Target, the DUF3892 domain-containing protein from Clostridia: MAEYNRHIERIANVRKNENGDIVAVRTDKGNVYSIDEAINKVKANEISGVTVEKDSSGKERLASNPTGLHYSFLDDVPEF
Starting nanobody, numbered straight along the chain: QVQLQESGGGLVQAGGSLRLSCTYSGQTSGIVRMGWFRQAPGKERETVATIKMSDGSTQYADAVKGRFTISRDNAKDTVYLEMNSLKPEDTAVYYCASRSVLDGMLLDWNWGQGTQVTVSS
Every structure and every binding effect below came out of a computer model; nobody has measured any of it.

The first round's edit was L107Q, in CDR3, the binder's third and longest binding loop. L107 had no steady contact with the target. Predicted annotation for L107Q: affinity-enhancing, by a clear margin. The new Q107 only grazed the target's R10. A polar side chain may sit more comfortably than a greasy one beside that arginine, but so light a touch doesn't really explain the gain. Q107 went into the template.

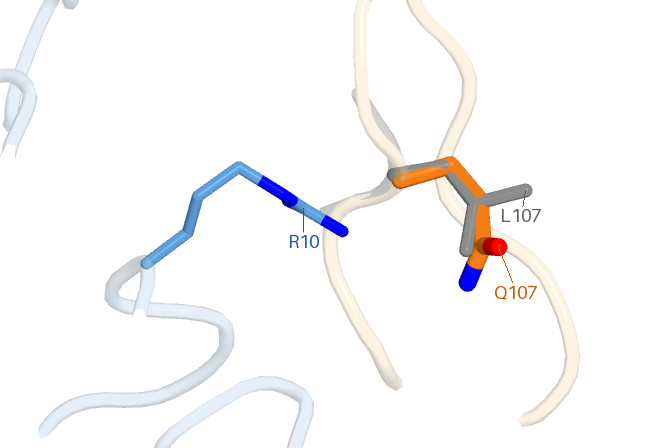
L107Q, with the old side chain in gray, the new one in orange and the target's R10 in blue, the old binder laid onto the new pose. Here and below, any dashes link polar atoms that lie close in one sampled model; the text counts only contacts that most of the models share.

Next came T50V, in CDR2, the second binding loop. T50 packed against the target's F73. For T50V, binding to the target was predicted to be lower. V50 still rested on F73, so the contacts don't show what went wrong. The two side chains are close in size, and the obvious difference is that valine lacks threonine's hydroxyl; that polarity may matter here. The template kept T50.

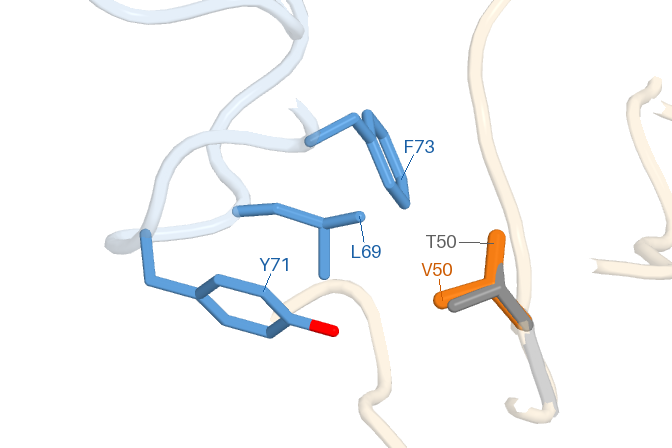
T50V beside the target's L69, Y71 and F73, the old binder laid onto the new pose.

The third round tried V32L, in CDR1, the first binding loop. V32 leaned on the target's D76. Basically, V32L pushed predicted binding downward, a plain loss rather than a collapse. L32 leaned on the same D76, so the contact list can't separate the two. Leucine is a little larger than valine, and the spot may have no room to spare. V32 stayed.

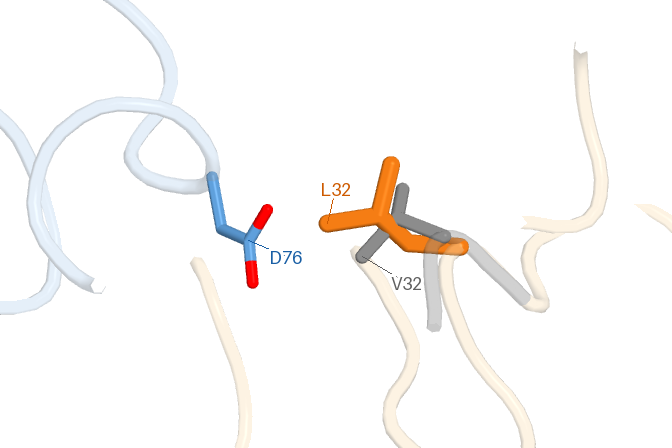
V32L beside the target's D76.

Then Q59Y, at the edge of CDR2. In the template, Q59 packed on the target's F73. Predicted annotation for Q59Y: affinity-enhancing, again clearly. Y59 covered F73 and reached P66 as well, while the binder's L106 let go of the target's V77. An aromatic ring is a natural partner for phenylalanine and proline, which probably outweighed that small loss. The template now carried L107Q and Q59Y.

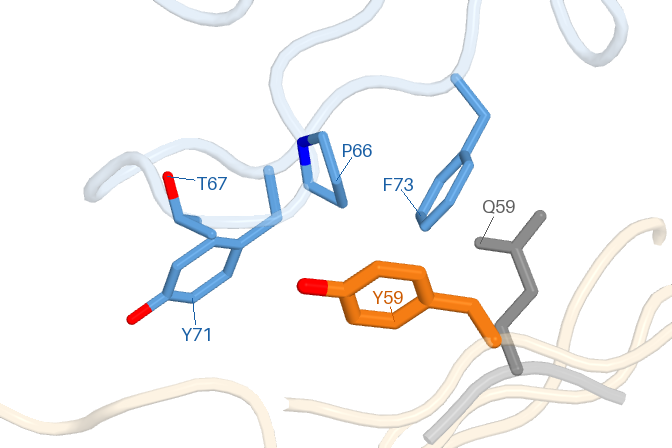
Q59Y beside the target's P66, T67, Y71 and F73.

Two CDR3 edits came together in the next round, M105R + D108P. M105 packed on the target's A12, and D108 packed on R10 and formed a salt bridge with it. For M105R + D108P, binding to the target was predicted to be much lower. R105 ended up near the target's R26, positive beside positive, and P108 held nothing steadily. The binder's R99 also lost its hydrogen bond to the backbone of Y71. Losing the salt bridge and adding a like-charge clash could each have hurt, but this pair can't say how much each did. Both edits were dropped.

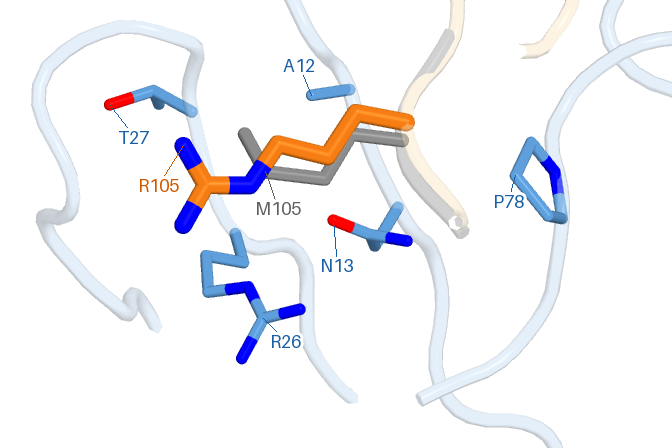
M105R beside the target's A12, N13, R26, T27 and P78.

Position 32 came up again with V32Y, where V32 still packed on D76. Basically, V32Y pushed predicted binding sharply downward. The model couldn't settle on a trustworthy placement for the variant, so there are no new contacts to read. Tyrosine is much bulkier than valine, and with V32L also weaker, a limit on size is a reasonable guess. The template was unchanged.

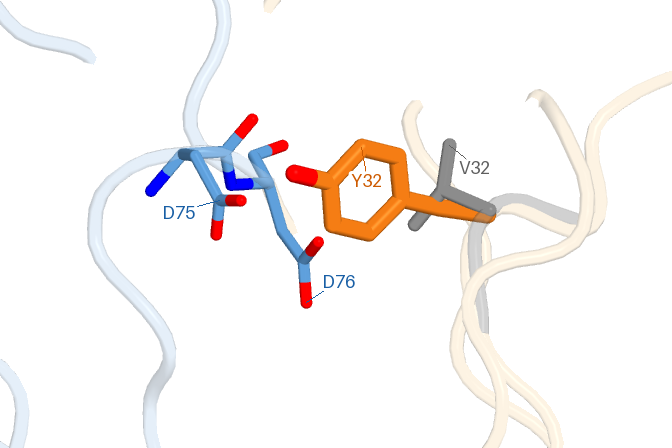
V32Y beside the target's D75 and D76, the variant laid onto the earlier design's pose.

R33V was the following edit, also in CDR1. R33 packed on the target's F73 and made salt bridges with D75 and D76. Predicted annotation for R33V: strongly affinity-reducing. No dependable pose came back. Valine has no charge to offer two aspartates, which is the likeliest reason. R33 stayed.

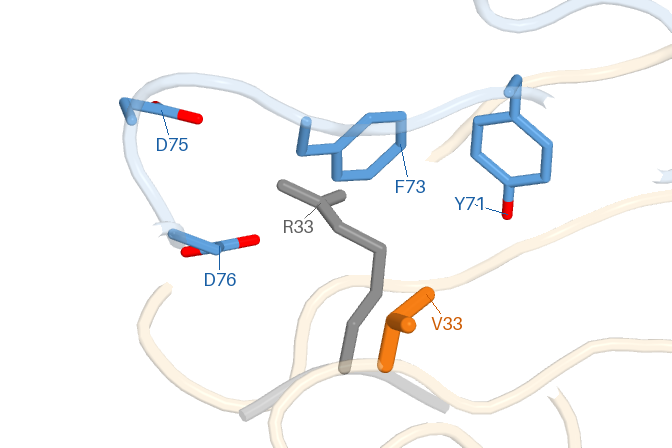
R33V beside the target's Y71, F73, D75 and D76.

The same arginine was then swapped for an acid, R33E, with the same packing and salt bridges at stake. For R33E, binding to the target was predicted to be far lower. Once more the model gave no reliable pose. Glutamate would bring a negative charge toward D75 and D76, so repulsion probably joined the loss of the salt bridges. The template kept its arginine.

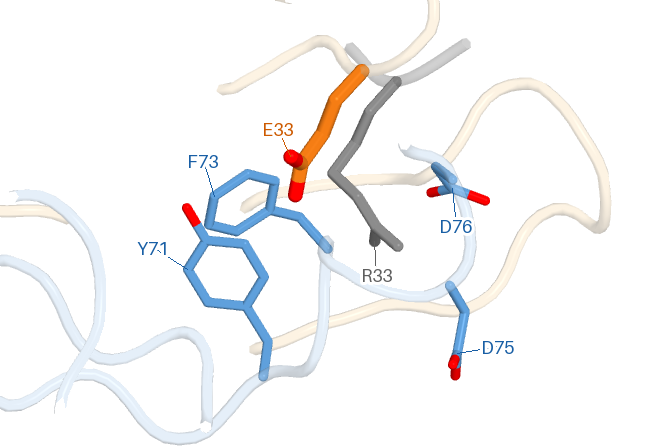
R33E beside the target's Y71, F73, D75 and D76.

G104P moved back to CDR3. G104 has no side chain to speak of, but its backbone hydrogen-bonded to the target's N13. Basically, G104P pushed predicted binding steeply downward, and the binder could not be placed with confidence. Glycine is flexible and proline is rigid, so the loop may no longer have been able to take the shape that met N13. G104 remained.

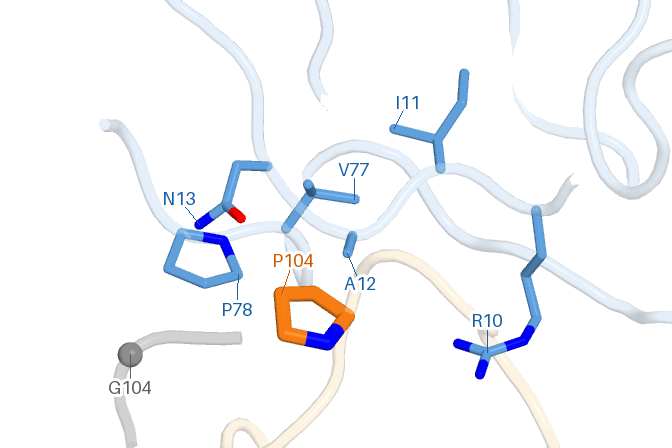
G104P beside the target's R10, I11, A12, N13, V77 and P78, the variant laid onto the earlier design's pose.

M105I traded one greasy residue for another. M105 sat against A12. Predicted annotation for M105I: affinity-reducing, and heavily so. I105 merely brushed P78. Its neighbor L106 lost both its packing on A12 and a backbone-to-backbone hydrogen bond there, gaining only V77, and D108 no longer packed on R10. Since both residues are hydrophobic, shape is the likelier culprit: methionine is long and flexible, isoleucine branched and stiffer. M105 stayed.

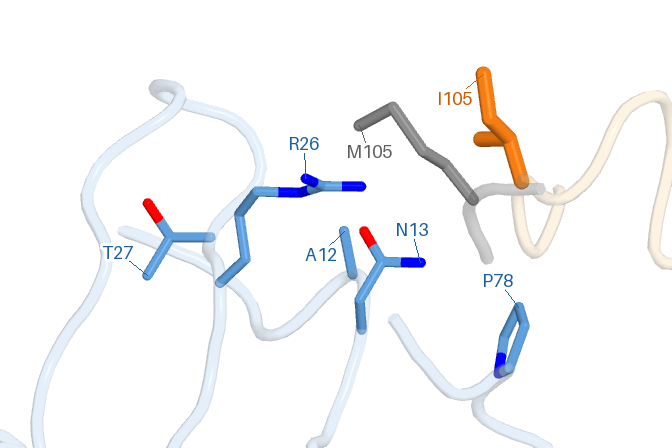
M105I beside the target's A12, N13, R26, T27 and P78.

The next round paired Y59L + L106Y. Y59 packed on P66 and F73. L106 packed on A12 and D76, and its backbone bonded to R10 and to the backbone of A12. For Y59L + L106Y, binding to the target was predicted to be higher, a plain gain. L59 only skimmed F73, but Y106 kept the backbone bond to A12, spread over A12, S72, D76, V77 and P78, and added a side-chain hydrogen bond to the backbone of F73. W109 also picked up F73, while R33 and K52 lost their salt bridges with D75. Tyrosine can pack and hydrogen-bond at once, which plausibly made up for those losses, though this pair alone can't assign the credit. The template now held L107Q, L59 and Y106.

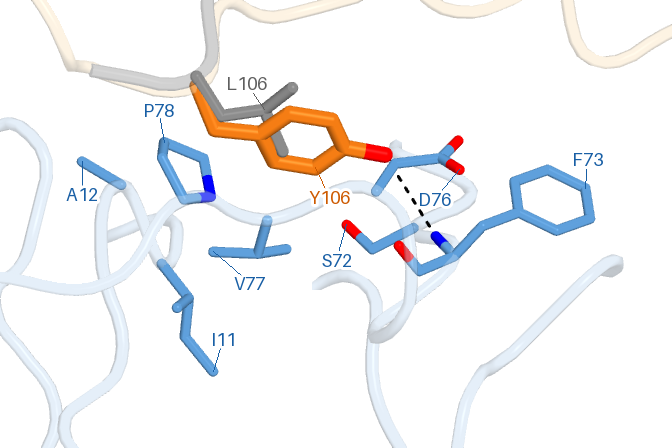
L106Y beside the target's I11, A12, S72, F73, D76, V77 and P78.

Y106L then put the starting residue back at 106 while leaving L59 in place. At stake were Y106's broad packing, its bond to the F73 backbone and the backbone pairing with A12. Basically, Y106L pushed predicted binding far downward. L106 packed only on D76 and V77. Leucine is smaller and can't form a side-chain hydrogen bond, which fits the drop. With L59 present, then, the model depended heavily on the tyrosine. Y106 stayed.

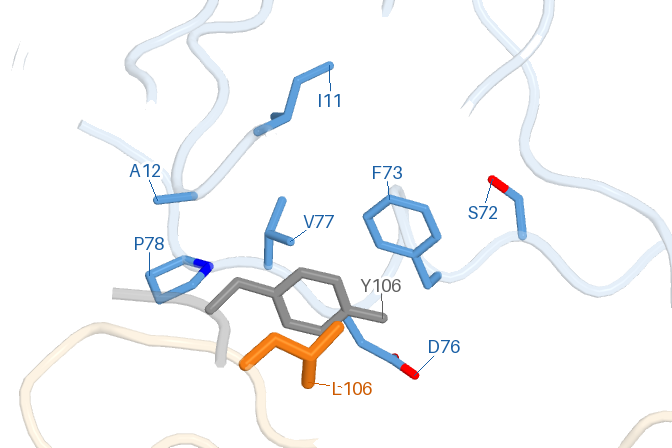
Y106L beside the target's I11, A12, S72, F73, D76, V77 and P78.

Y106W tested a larger aromatic against that same set of contacts. Predicted annotation for Y106W: affinity-neutral. W106 kept the backbone pairing with A12 and packed on A12, V77 and P78, but gave up the bond to the F73 backbone. Elsewhere, T47 bonded to the backbone of T67 and L59 packed on F73. A broad aromatic surface seems to be much of what this spot needs, with the new contacts perhaps covering the lost bond. With no gain, the template kept Y106.

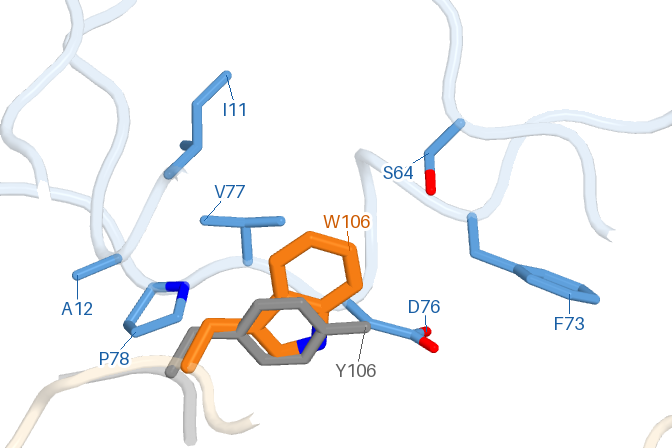
Y106W beside the target's I11, A12, S64, F73, D76, V77 and P78.

T50G + D108R came next as a pair. T50 packed on F73; D108 packed on R10 and H70, with a salt bridge to R10 and a hydrogen bond to H70. For T50G + D108R, binding to the target was predicted to be much lower. G50 touched nothing steadily. R108 found a salt bridge with D28, yet it sat close to R10 and K29, both positive like itself. The reversed charge is a likely problem, but the lost threonine may have contributed too. Neither edit was kept.

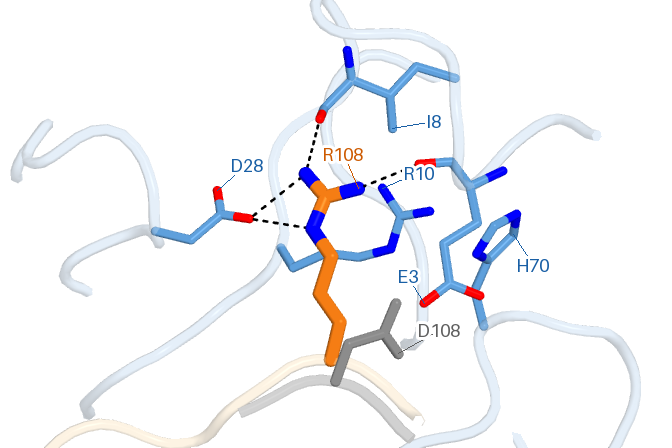
D108R beside the target's E3, I8, R10, D28 and H70.

D108I changed that aspartate alone, with the same ties to R10 and H70 at risk. Basically, D108I pushed predicted binding far downward, with no pose worth trusting. Isoleucine can't form a salt bridge with R10 or a hydrogen bond with H70, and that probably accounts for much of it. D108 stayed.

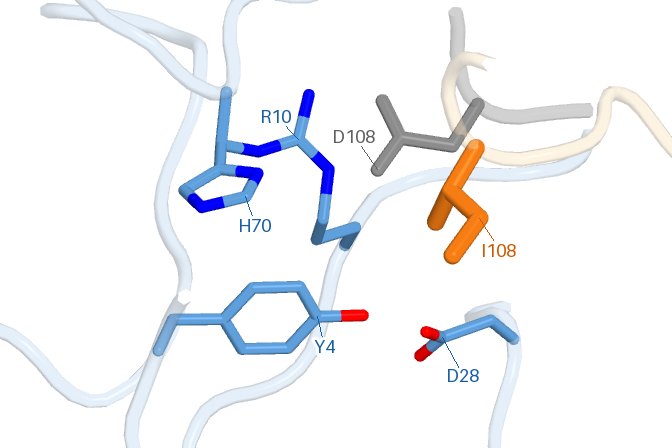
D108I beside the target's Y4, R10, D28 and H70.

T50L + Y106L followed. T50 packed on F73, and Y106 had its usual wide footprint and hydrogen bonds. Predicted annotation for T50L + Y106L: strongly affinity-reducing. L50 shifted to L69 and Y71, and L106 packed on F73, D76 and V77 without the hydrogen bonds. R33 swapped F73 for Y71 and D76, and D108 stopped packing on R10. Y106L had already been costly alone, so losing the tyrosine likely explains much of this; T50L's own effect stays unknown, though it clearly didn't rescue the design. The template held.

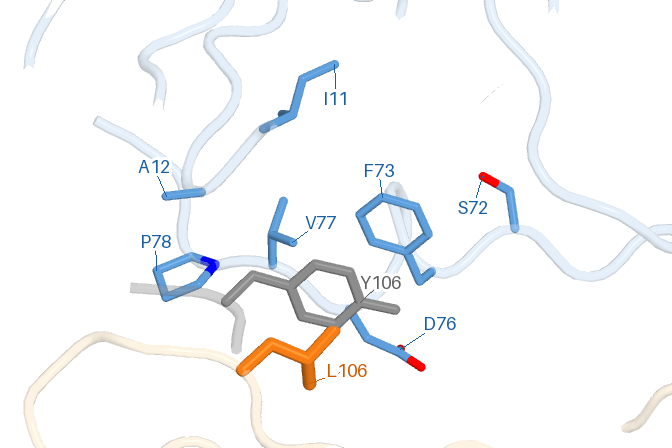
Y106L, from the round that also carried T50L, beside the target's I11, A12, S72, F73, D76, V77 and P78.

Y106R put a positive charge where the tyrosine had packed and bonded. For Y106R, binding to the target was predicted to be far lower, again without a dependable pose. Arginine is long and can hydrogen-bond, but it has no aromatic ring and brings a charge to a patch that includes A12, V77 and P78. That is probably a poor match, even with D76 nearby. Y106 stayed.

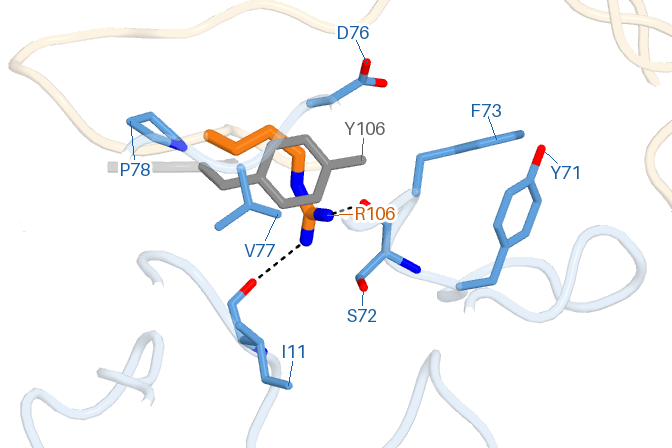
Y106R beside the target's I11, Y71, S72, F73, D76, V77 and P78.

D108F offered an aromatic ring in place of the aspartate that held R10 and H70. Basically, D108F pushed predicted binding steeply downward, and no solid pose emerged. As with D108I, the negative charge was gone, and a greasy ring is no substitute for a salt bridge to R10. The aspartate remained.

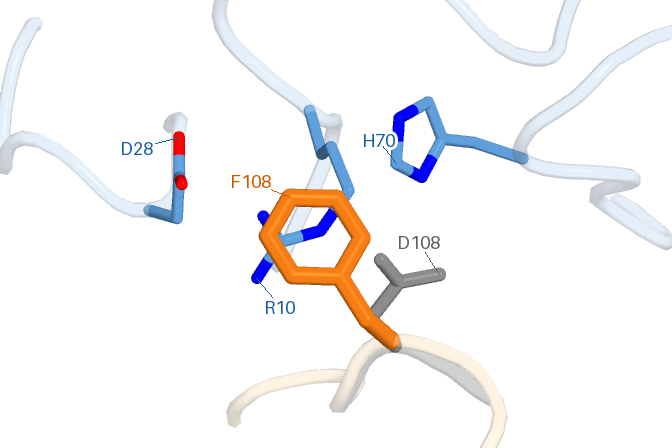
D108F beside the target's R10, D28 and H70, the variant laid onto the earlier design's pose.

M105R + Y106L was the last round. M105 packed on A12, next to the well-connected Y106. Predicted annotation for M105R + Y106L: affinity-reducing, by a large margin. R105 only grazed A12, N13, R26, T27 and P78. L106 packed on F73, D76 and V77 and even kept the backbone pairing with A12, but not the side-chain bond to F73's backbone. So that pairing doesn't seem to be enough by itself. Y106L was already harmful alone, which leaves M105R's share open.

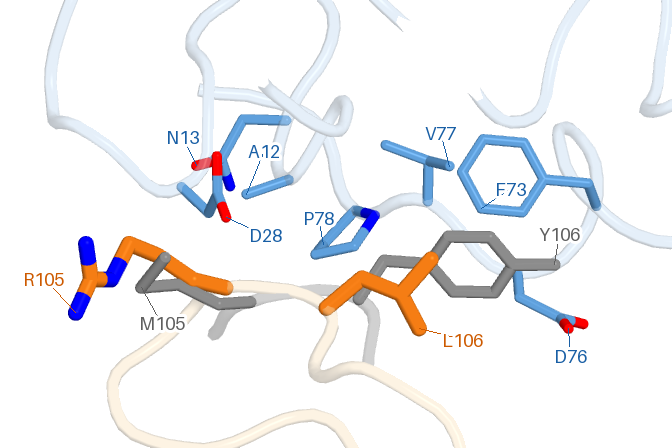
Y106L and M105R beside the target's A12, N13, D28, F73, D76, V77 and P78.

The overall best was therefore the template from the Y59L + L106Y round, which differs from the start by Q59L, L106Y and L107Q. It was predicted to bind far better than the starting design, with moderate confidence in the modelled interface.

Final design: QVQLQESGGGLVQAGGSLRLSCTYSGQTSGIVRMGWFRQAPGKERETVATIKMSDGSTLYADAVKGRFTISRDNAKDTVYLEMNSLKPEDTAVYYCASRSVLDGMYQDWNWGQGTQVTVSS

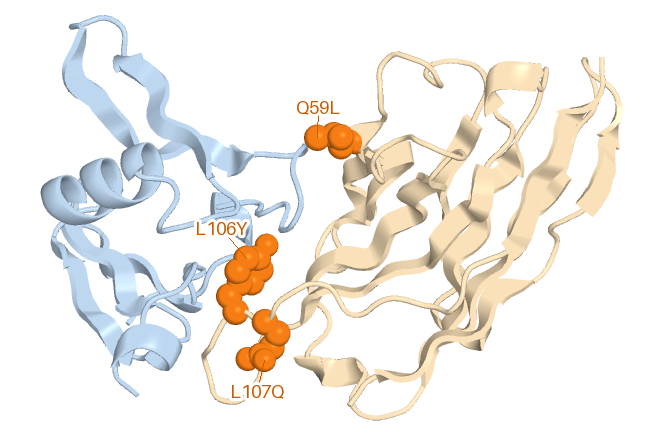
The whole final complex, with the target in pale blue, the binder in pale orange and the side chains that differ from the start as orange spheres.

As for what this target wants, the predictions favor matching its charges first. Keep a positive side chain at 33 for D76, since both a neutral and an acidic residue there fared far worse. Keep an acid at 108 for R10 and H70: isoleucine and phenylalanine each failed alone in the model, and proline and arginine did so in pairs.

At 106, they favor a large aromatic that can cover A12, V77 and P78. Tyrosine and tryptophan came out level, while leucine and arginine were much weaker. Next door, M105 looks best left as a long, flexible, greasy residue; isoleucine was costly alone, and arginine was only tried alongside other edits. G104 should stay glycine rather than become a stiff proline.

Around the edges, keep 32 small, because leucine hurt and tyrosine hurt more. Threonine at 50 beat valine, though glycine and leucine were never tested there alone. Position 59 looks more forgiving: tyrosine improved on glutamine, but leucine's own contribution was never separated from L106Y. Glutamine at 107 helped for reasons the contacts don't make clear.